# A nanobody against a MoaD/ThiS family protein

This site on a MoaD/ThiS family protein from Candidatus Bathyarchaeota sets an acidic strand beside helices bearing both lysines and glutamates. Water solvates such groups well, so a binder must compensate for the water it displaces while accommodating charges of either sign.

Target sequence: MKMTISVKLVGAFRHFSGTEELELDSKVPTSVDALINELVKKVPEIEQSLIDRQLENPRPNALILVNGIEIGVLDGMETKIKDGDEIVLVPVVHGG

Starting nanobody: EVQLVESGGGLVQPGGSLRLSCAASGFVSSLKEMGWFRQAPGQEREFVALIRIRNGVADYSDSAKGRFTISRDNAKNTVYLQMNSLKPEDTGVYFCAARKRISTSYRVEKFDYWGQGTQVTVSS

Modelled complex:
């Protein structure tokens, strides 16, 4: 049986992708970092707003919630994802 | 509410090419992804290719990669499968499939609509 992970896209991510949710399957345990990489491969329209390549920042420009809990309270980008988890990406922008 | 109609199947020699078409009608604005599966005699239906309607991002099975190309014409609500360098193991019924959500899963139960299939036979 494969792992199924639900991803919710809010705000700009929803706008650019044209969807508010999608599913990711995985054959092995995965991390938030690996999930983000798979997500941008499937939905490249959100890559520029999600990944700030101009900054030396390893964390995406998003609040990332795993089952309602922000990953900074967990293991950050190394947070492990399991079958049935719900991930929410909320855009975070620099002040303007 | 969505109907899919395939065309373009036939008999071809090994090394030959075929172009399959799948026209969608009905409530096509709901569709997010369309693609192709195939079923050889005695086998399970297997994934071949998928394309995201909005942006054209395509995914391929290992057996299709490098030989098959999926494309779309959104004005005609049609997707195409260009199959080159065909082999006898490509023989089977090719089904168009579509779904209303985006997913990295290629399991048949994750697709909402199916065509009736078109036969592709690769034989000398």
């Amino acid at each position: 049986m494969k792992m199924t992970i639900s991803v919710k896209l809010v705000g700009a991510f929803r706008h650019f992708s044209g969807t508010e949710e999608l599913e990711l399957d995985s054959k092995v345990p995965t991390s938030v970092d690996a999930l983000i990489n798979e997500l941008v491969k499937k939905v490249p329209e959100i890559e520029q707003s999600l990944i700030d390549r101009q900054l030396e920042n390893p964390r995406p420009n998003a609040l990332i919630l795993v089952n309602g809990i922000e990953i900074g309270v967990l293991d950050g980008m190394e947070t492990k994802i399991k079958d049935g988890d719900e991930i929410v990406l909320v855009p975070v922008v620099h002040g303007g | 509410e969505v109907q899919l109609v395939e065309s373009g199947g036939g008999l071809v020699q090994p090394g030959g090419s075929l172009r399959l078409s799948c026209a969608a009608s009905g409530f096509v604005s709901s569709l997010k992804e369309m693609g192709w599966f195939r079923q050889a005699p005695g086998q399970e239906r297997e994934f071949v290719a998928l394309i995201r309607i909005r942006n054209g991002v395509a995914d391929y099975s290992d057996s299709a990669k490098g030989r098959f190309t999926i494309s779309r014409d959104n004005a005609k609500n049609t997707v195409y499968l260009q199959m080159n360098s065909l082999k006898p193991e490509d023989t089977g019924v090719y089904f168009c499939a579509a779904r209303k959500r985006i997913s990295t899963s290629y399991r048949v139960e994750k697709f909402d609509y199916w065509g009736q299939g078109t036969q592709v036979t690769v034989s000398s």

Numbering is sequential along each chain and follows no antibody convention. All structures and binding effects are model predictions, and experiments might show something different. Each candidate is compared with the template, the best design so far, which is initially the starting nanobody.

## CDR3 along the strand, CDR1 and CDR2 by the helices

Candidate 1 combines K32→F, S103→L and S105→H, and the predicted effect is strongly negative. In the template, K32 hydrogen-bonds to the backbone of target G18, the S103 backbone to target K42, and S105 to target D25. The candidate cannot be placed reliably, so contacts cannot identify the cause.

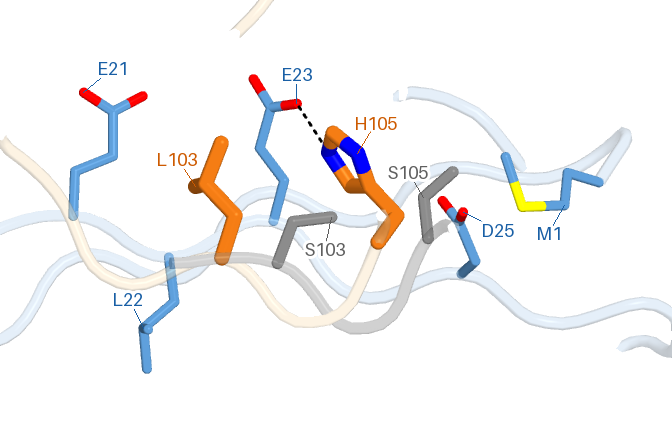
S105→H and S103→L near target E21, E23 and D25, with old side chains gray, new ones orange and target residues blue. In every panel, a dashed line is a polar contact in that particular model; some don't hold up in repeat predictions, and the text doesn't count them.

Candidate 2, with R101→Y, T104→E and S105→N, has a large negative predicted effect. R101 originally forms salt bridges with target E21 and E23, while T104 and S105 hydrogen-bond to target D25. The new arrangement is uncertain, but a more negative loop may be repelled by this acidic strand.

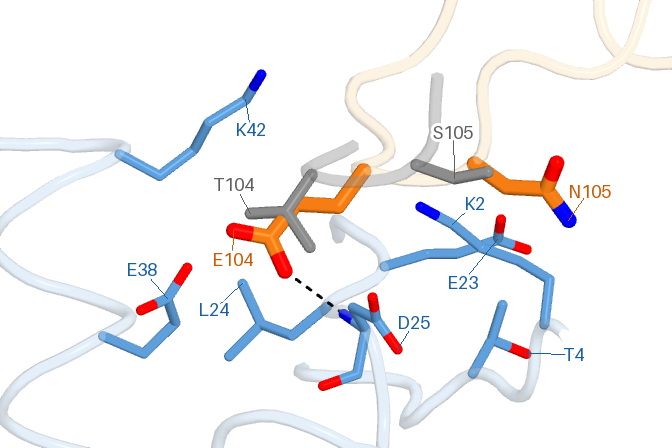
T104→E and S105→N beside target E23, L24 and D25.

For candidate 3, R52→N, V57→D and R107→P, the prediction is sharply negative. Binder position 52 gives up a salt bridge with target E45 and a hydrogen bond to the backbone of target S17. Proline loses the R107 pairing with target D25, and aspartate only grazes target P44, where valine rested. Any of these losses could contribute.

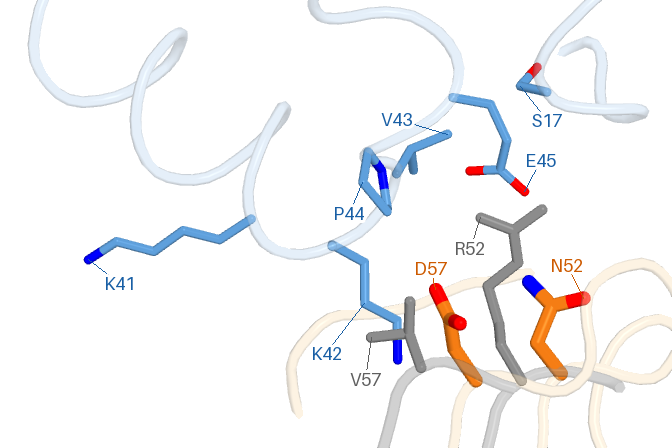
R52→N and V57→D near target S17, P44 and E45.

Candidate 4 carries R52→V, V57→N and R101→I, with a roughly neutral predicted effect. Both arginines lose their salt bridges, leaving V52 against target K42 and I101 against target E23. N57 trades contact with target P44 for a hydrogen bond to the backbone of target K41. Those salt bridges thus appear replaceable, although the template stays unchanged.

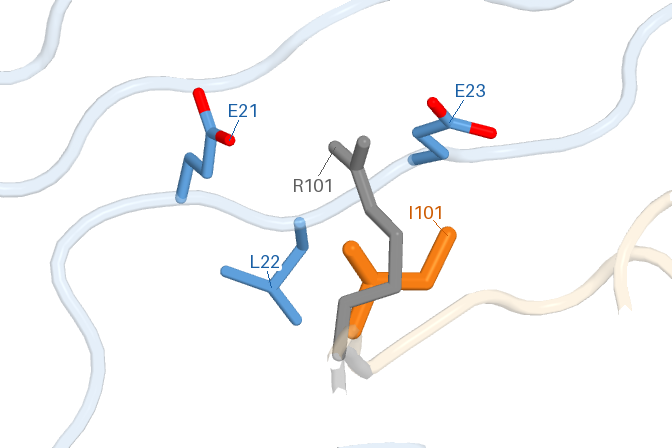
R101→I beside target E21, L22 and E23.

T104→P alone, in candidate 5, is strongly negative in the prediction. Threonine lies against target L24 and K42 and makes a main-chain hydrogen bond with the backbone of target E23. No dependable structure emerges for proline, which lacks an amide hydrogen and restricts the backbone, probably disrupting this pairing.

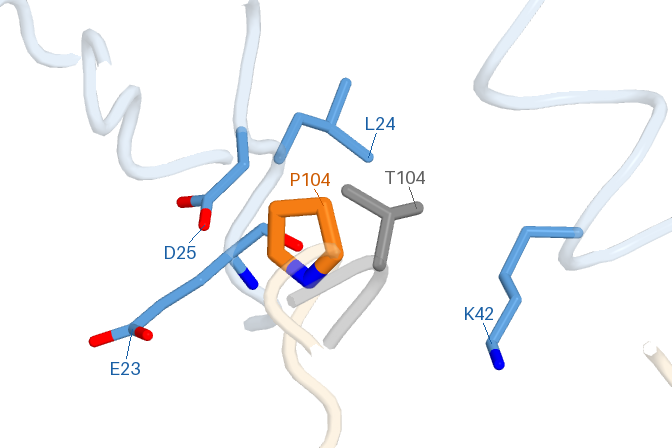
T104→P laid onto the template's pose, near target E23, L24, D25 and K42.

Candidate 6 pairs E33→W with R52→Q, and the predicted effect is again very negative. It removes the charges that pair with target K42 and E45, respectively, and its placement is unresolved. Since candidate 4 tolerates losing R52, the bulky tryptophan is a reasonable suspect, though it is not tested alone.

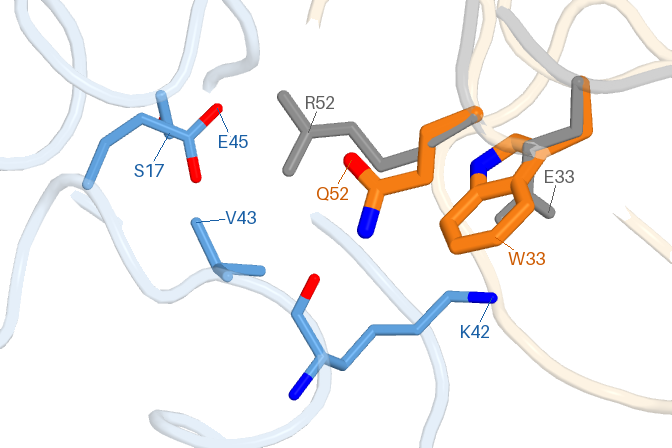
R52→Q and E33→W laid onto the template's pose, near target S17, K42 and E45.

Candidate 7 pairs R52→V with T104→N, and the predicted effect is positive. Asparagine preserves threonine's hydrogen bonds to the target backbone at E23 and D25 and adds one to target E38, plausibly because its amide reaches farther than a hydroxyl. V52 gives up arginine's contacts and only brushes target K42, while binder N55 and S103 gain hydrogen bonds to the target backbone. The credit cannot be divided, and both substitutions enter the template.

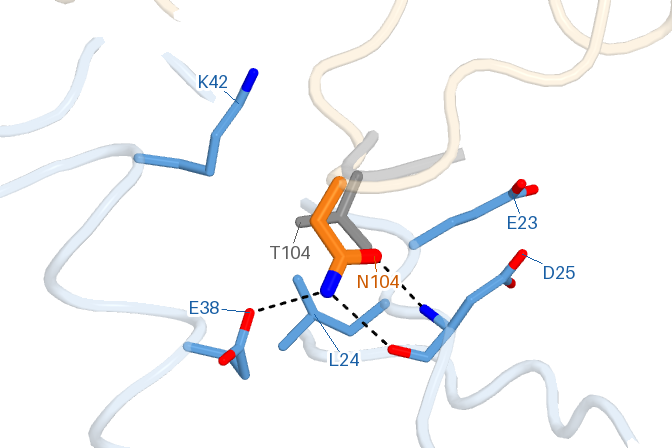
T104→N among target E23, L24, D25, E38 and K42.

## Around target L22 and its acidic neighbors

With I102→T and S105→N, candidate 8 shows a large negative predicted effect. I102 nestles against target T19, L22 and K42, and threonine loses the T19 contact. N105 keeps serine's contacts with target D25, but the bonds from N104 to target E38 and R107 to target D25 disappear. A smaller, polar residue at 102 may seat the loop less well.

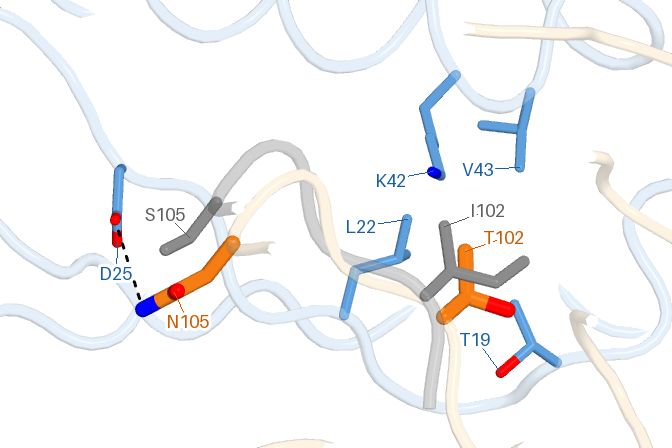
I102→T and S105→N near target T19, L22, D25 and K42.

Candidate 9 introduces N55→W and I102→Y, for a strongly negative prediction. Tryptophan spreads over target residues K42 to E45 but loses asparagine's hydrogen bonds there. Tyrosine reaches the backbone of target S17, yet gives up contact with target K42 and backbone pairing with target E23. Added bulk seems a poor exchange for these interactions.

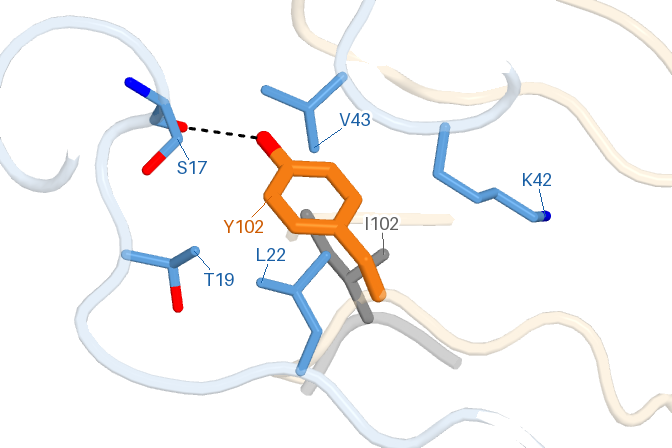
I102→Y among target S17, T19, L22 and K42.

Candidate 10 makes R101→I alone, and its predicted effect is positive. The salt bridges with target E21 and E23 vanish, while packing against E23 remains. Contacts alone do not explain the gain. Perhaps the salt bridges repay too little of the cost of desolvating and ordering arginine, while branched isoleucine favors an extended backbone. The template now carries I101.

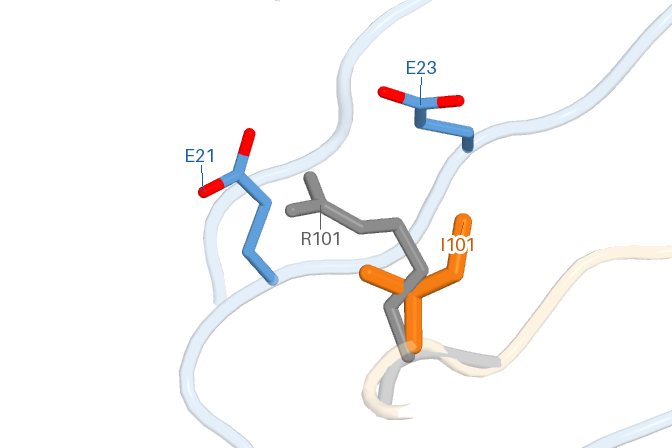
R101→I beside target E21 and E23.

A positive effect is also predicted for candidate 11, which combines A58→T, S103→R and R107→Y. Arginine at 103 replaces serine's hydrogen bond to the backbone of target E23 with salt bridges to target E23 and D25. Tyrosine at 107 loses the pairing with target D25 but rests against target K2, where arginine brought like charges together. Neither residue at 58 makes lasting contact. The positive charge is plausibly better placed now, and all three substitutions are carried forward.

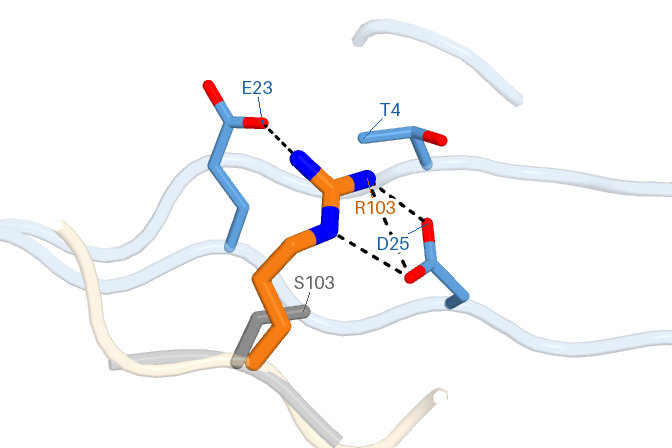
S103→R near target T4, E23 and D25.

Candidate 12 contains I102→L, R103→S and N104→T, and the predicted effect is negative. Leucine touches target T19 instead of L22 and K42, serine loses arginine's salt bridges, and threonine loses the hydrogen bond to target E38. Binder I101 also loses its packing on the strand, so several causes are possible.

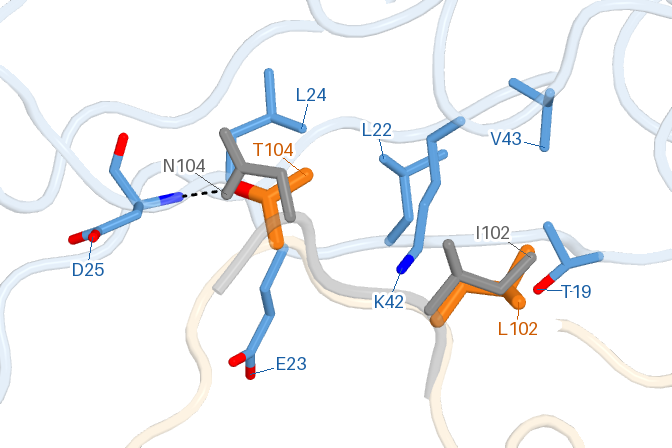
N104→T and I102→L near target T19, L22, L24 and K42.

## The CDR2 rim and the CDR3 center

In candidate 13, R54→G and R103→S have a strongly negative predicted effect. R54 hydrogen-bonds to the target backbone at H15, F16 and S17, at the end of a helix, where exposed carbonyls typically suit arginine. Glycine keeps none of this, and serine again forfeits the salt bridges to target E23 and D25. The loss at 54 probably matters, but it is not isolated.

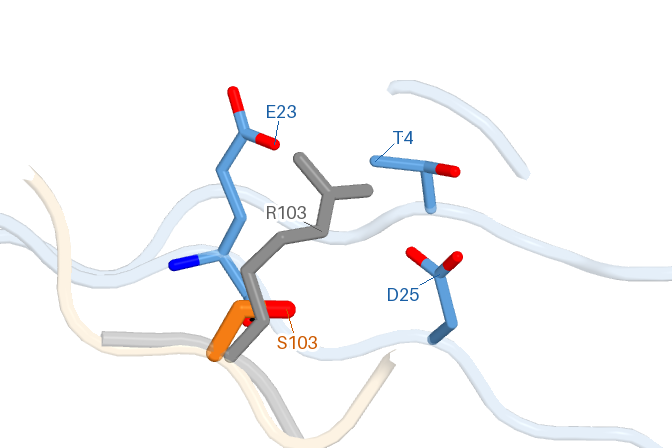
R103→S near target T4, E23 and D25.

Candidate 14 makes R103→K, and the prediction is essentially neutral. Lysine keeps the salt bridge with target E23 but not D25, while binder K110 now pairs with both. Either cation appears to serve, and the template retains arginine.

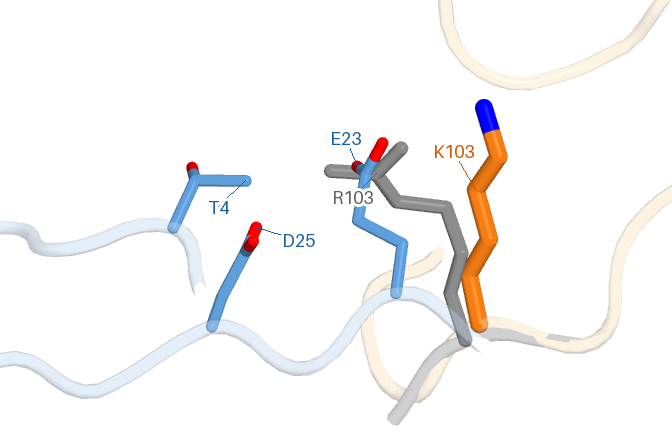
R103→K near target T4, E23 and D25.

The predicted effect of candidate 15, with I101→H, I102→L and Y106→W, is negative. In the current template, I101 lies along target E21, L22 and E23, whereas histidine scarcely reaches E21. Leucine exchanges contact with target K42 for T19, and tryptophan loses tyrosine's hydrogen bond to target K42. A looser hold on both strand and lysine may explain the decline.

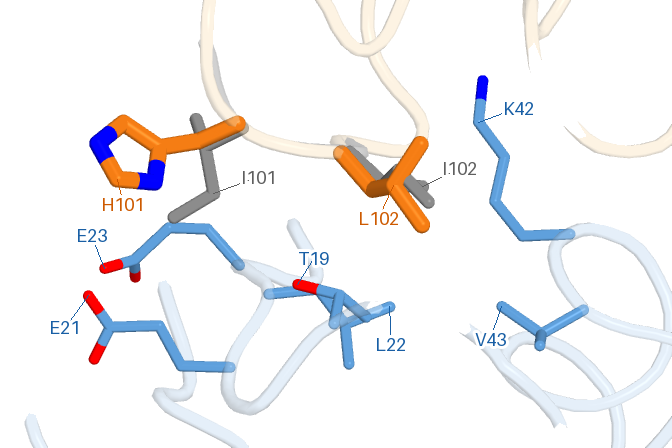
I102→L and I101→H near target T19, E21, L22 and K42.

Candidate 16 isolates V57→D, with a large negative predicted effect. Valine's packing against target P44 dwindles, and binder N55 and Y106 lose their hydrogen bonds to target K42. A carboxylate is probably a poor partner for the nonpolar proline ring, which may also help explain candidate 3. Uncharged asparagine is tolerated here within candidate 4.

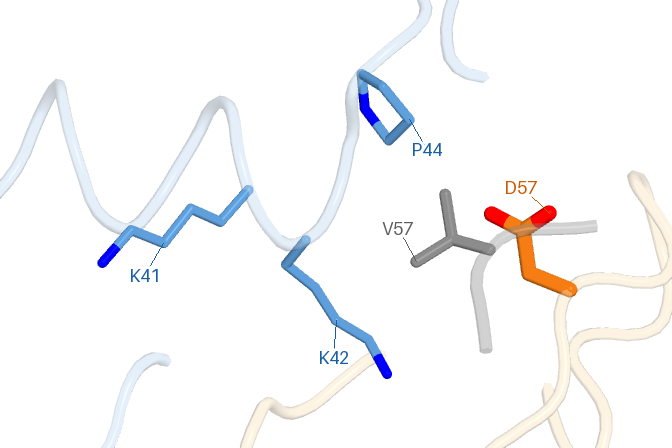
V57→D beside target K41, K42 and P44.

For I102→F, candidate 17, the predicted effect is strongly negative. Phenylalanine keeps the backbone pairing with target E23 and contact with target L22, but touches target T19 in place of K42. Binder Y106 also loses its bond to that lysine. As both isoleucine and phenylalanine are hydrophobic, shape is the likely difference.

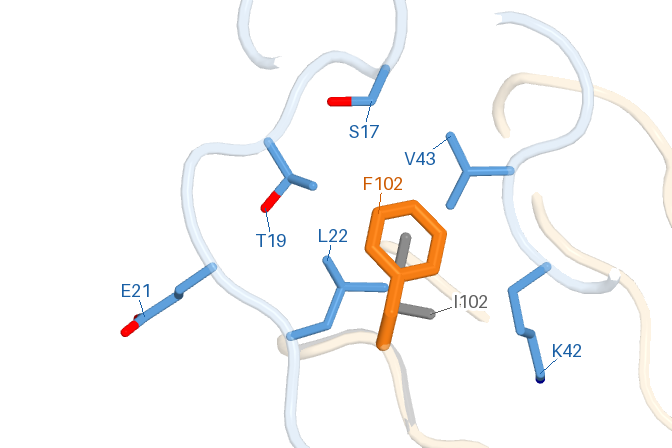
I102→F among target T19, E21, L22 and K42.

## The whole interface

Candidate 11 is the best design, carrying R52→V, A58→T, R101→I, S103→R, T104→N and R107→Y. Its interface is modelled with confidence, and its predicted binding is far better than that of the starting nanobody.

Final sequence: EVQLVESGGGLVQPGGSLRLSCAASGFVSSLKEMGWFRQAPGQEREFVALIVIRNGVTDYSDSAKGRFTISRDNAKNTVYLQMNSLKPEDTGVYFCAARKIIRNSYYVEKFDYWGQGTQVTVSS

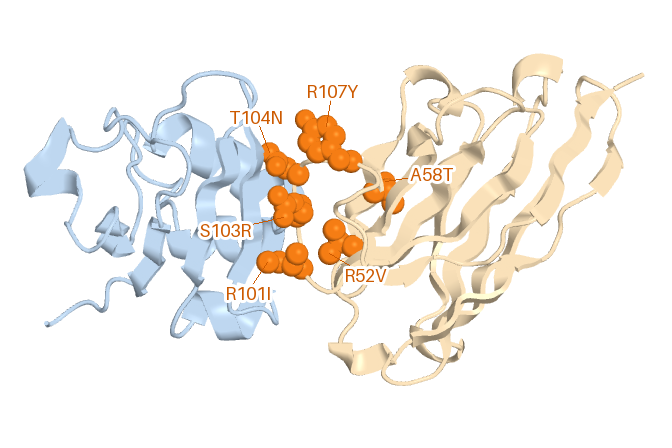
The final complex, with the target pale blue, the binder pale orange and side chains that differ from the start as orange spheres.

The predictions favor a CDR3 that hydrogen-bonds along the backbone of the target strand. They favor isoleucine at binder position 101 for packing, and at 102 to fit against target L22 and K42. Arginine or lysine at 103 suits the target's acidic E23 and D25, and asparagine at 104 reaches target E38, although the gains at these positions come only in combinations. The same caution applies to tyrosine at 107 beside target K2.

By the helices, the favored design keeps binder E33 paired with target K42, binder R54 and N55 as hydrogen-bonding partners, and an uncharged residue at 57 by target P44. The predictions argue against proline at 104, aspartate at 57 and phenylalanine at 102, and every other candidate that replaces I102 also fares worse. Overall, they favor close fit and selectively placed charge over simply accumulating salt bridges.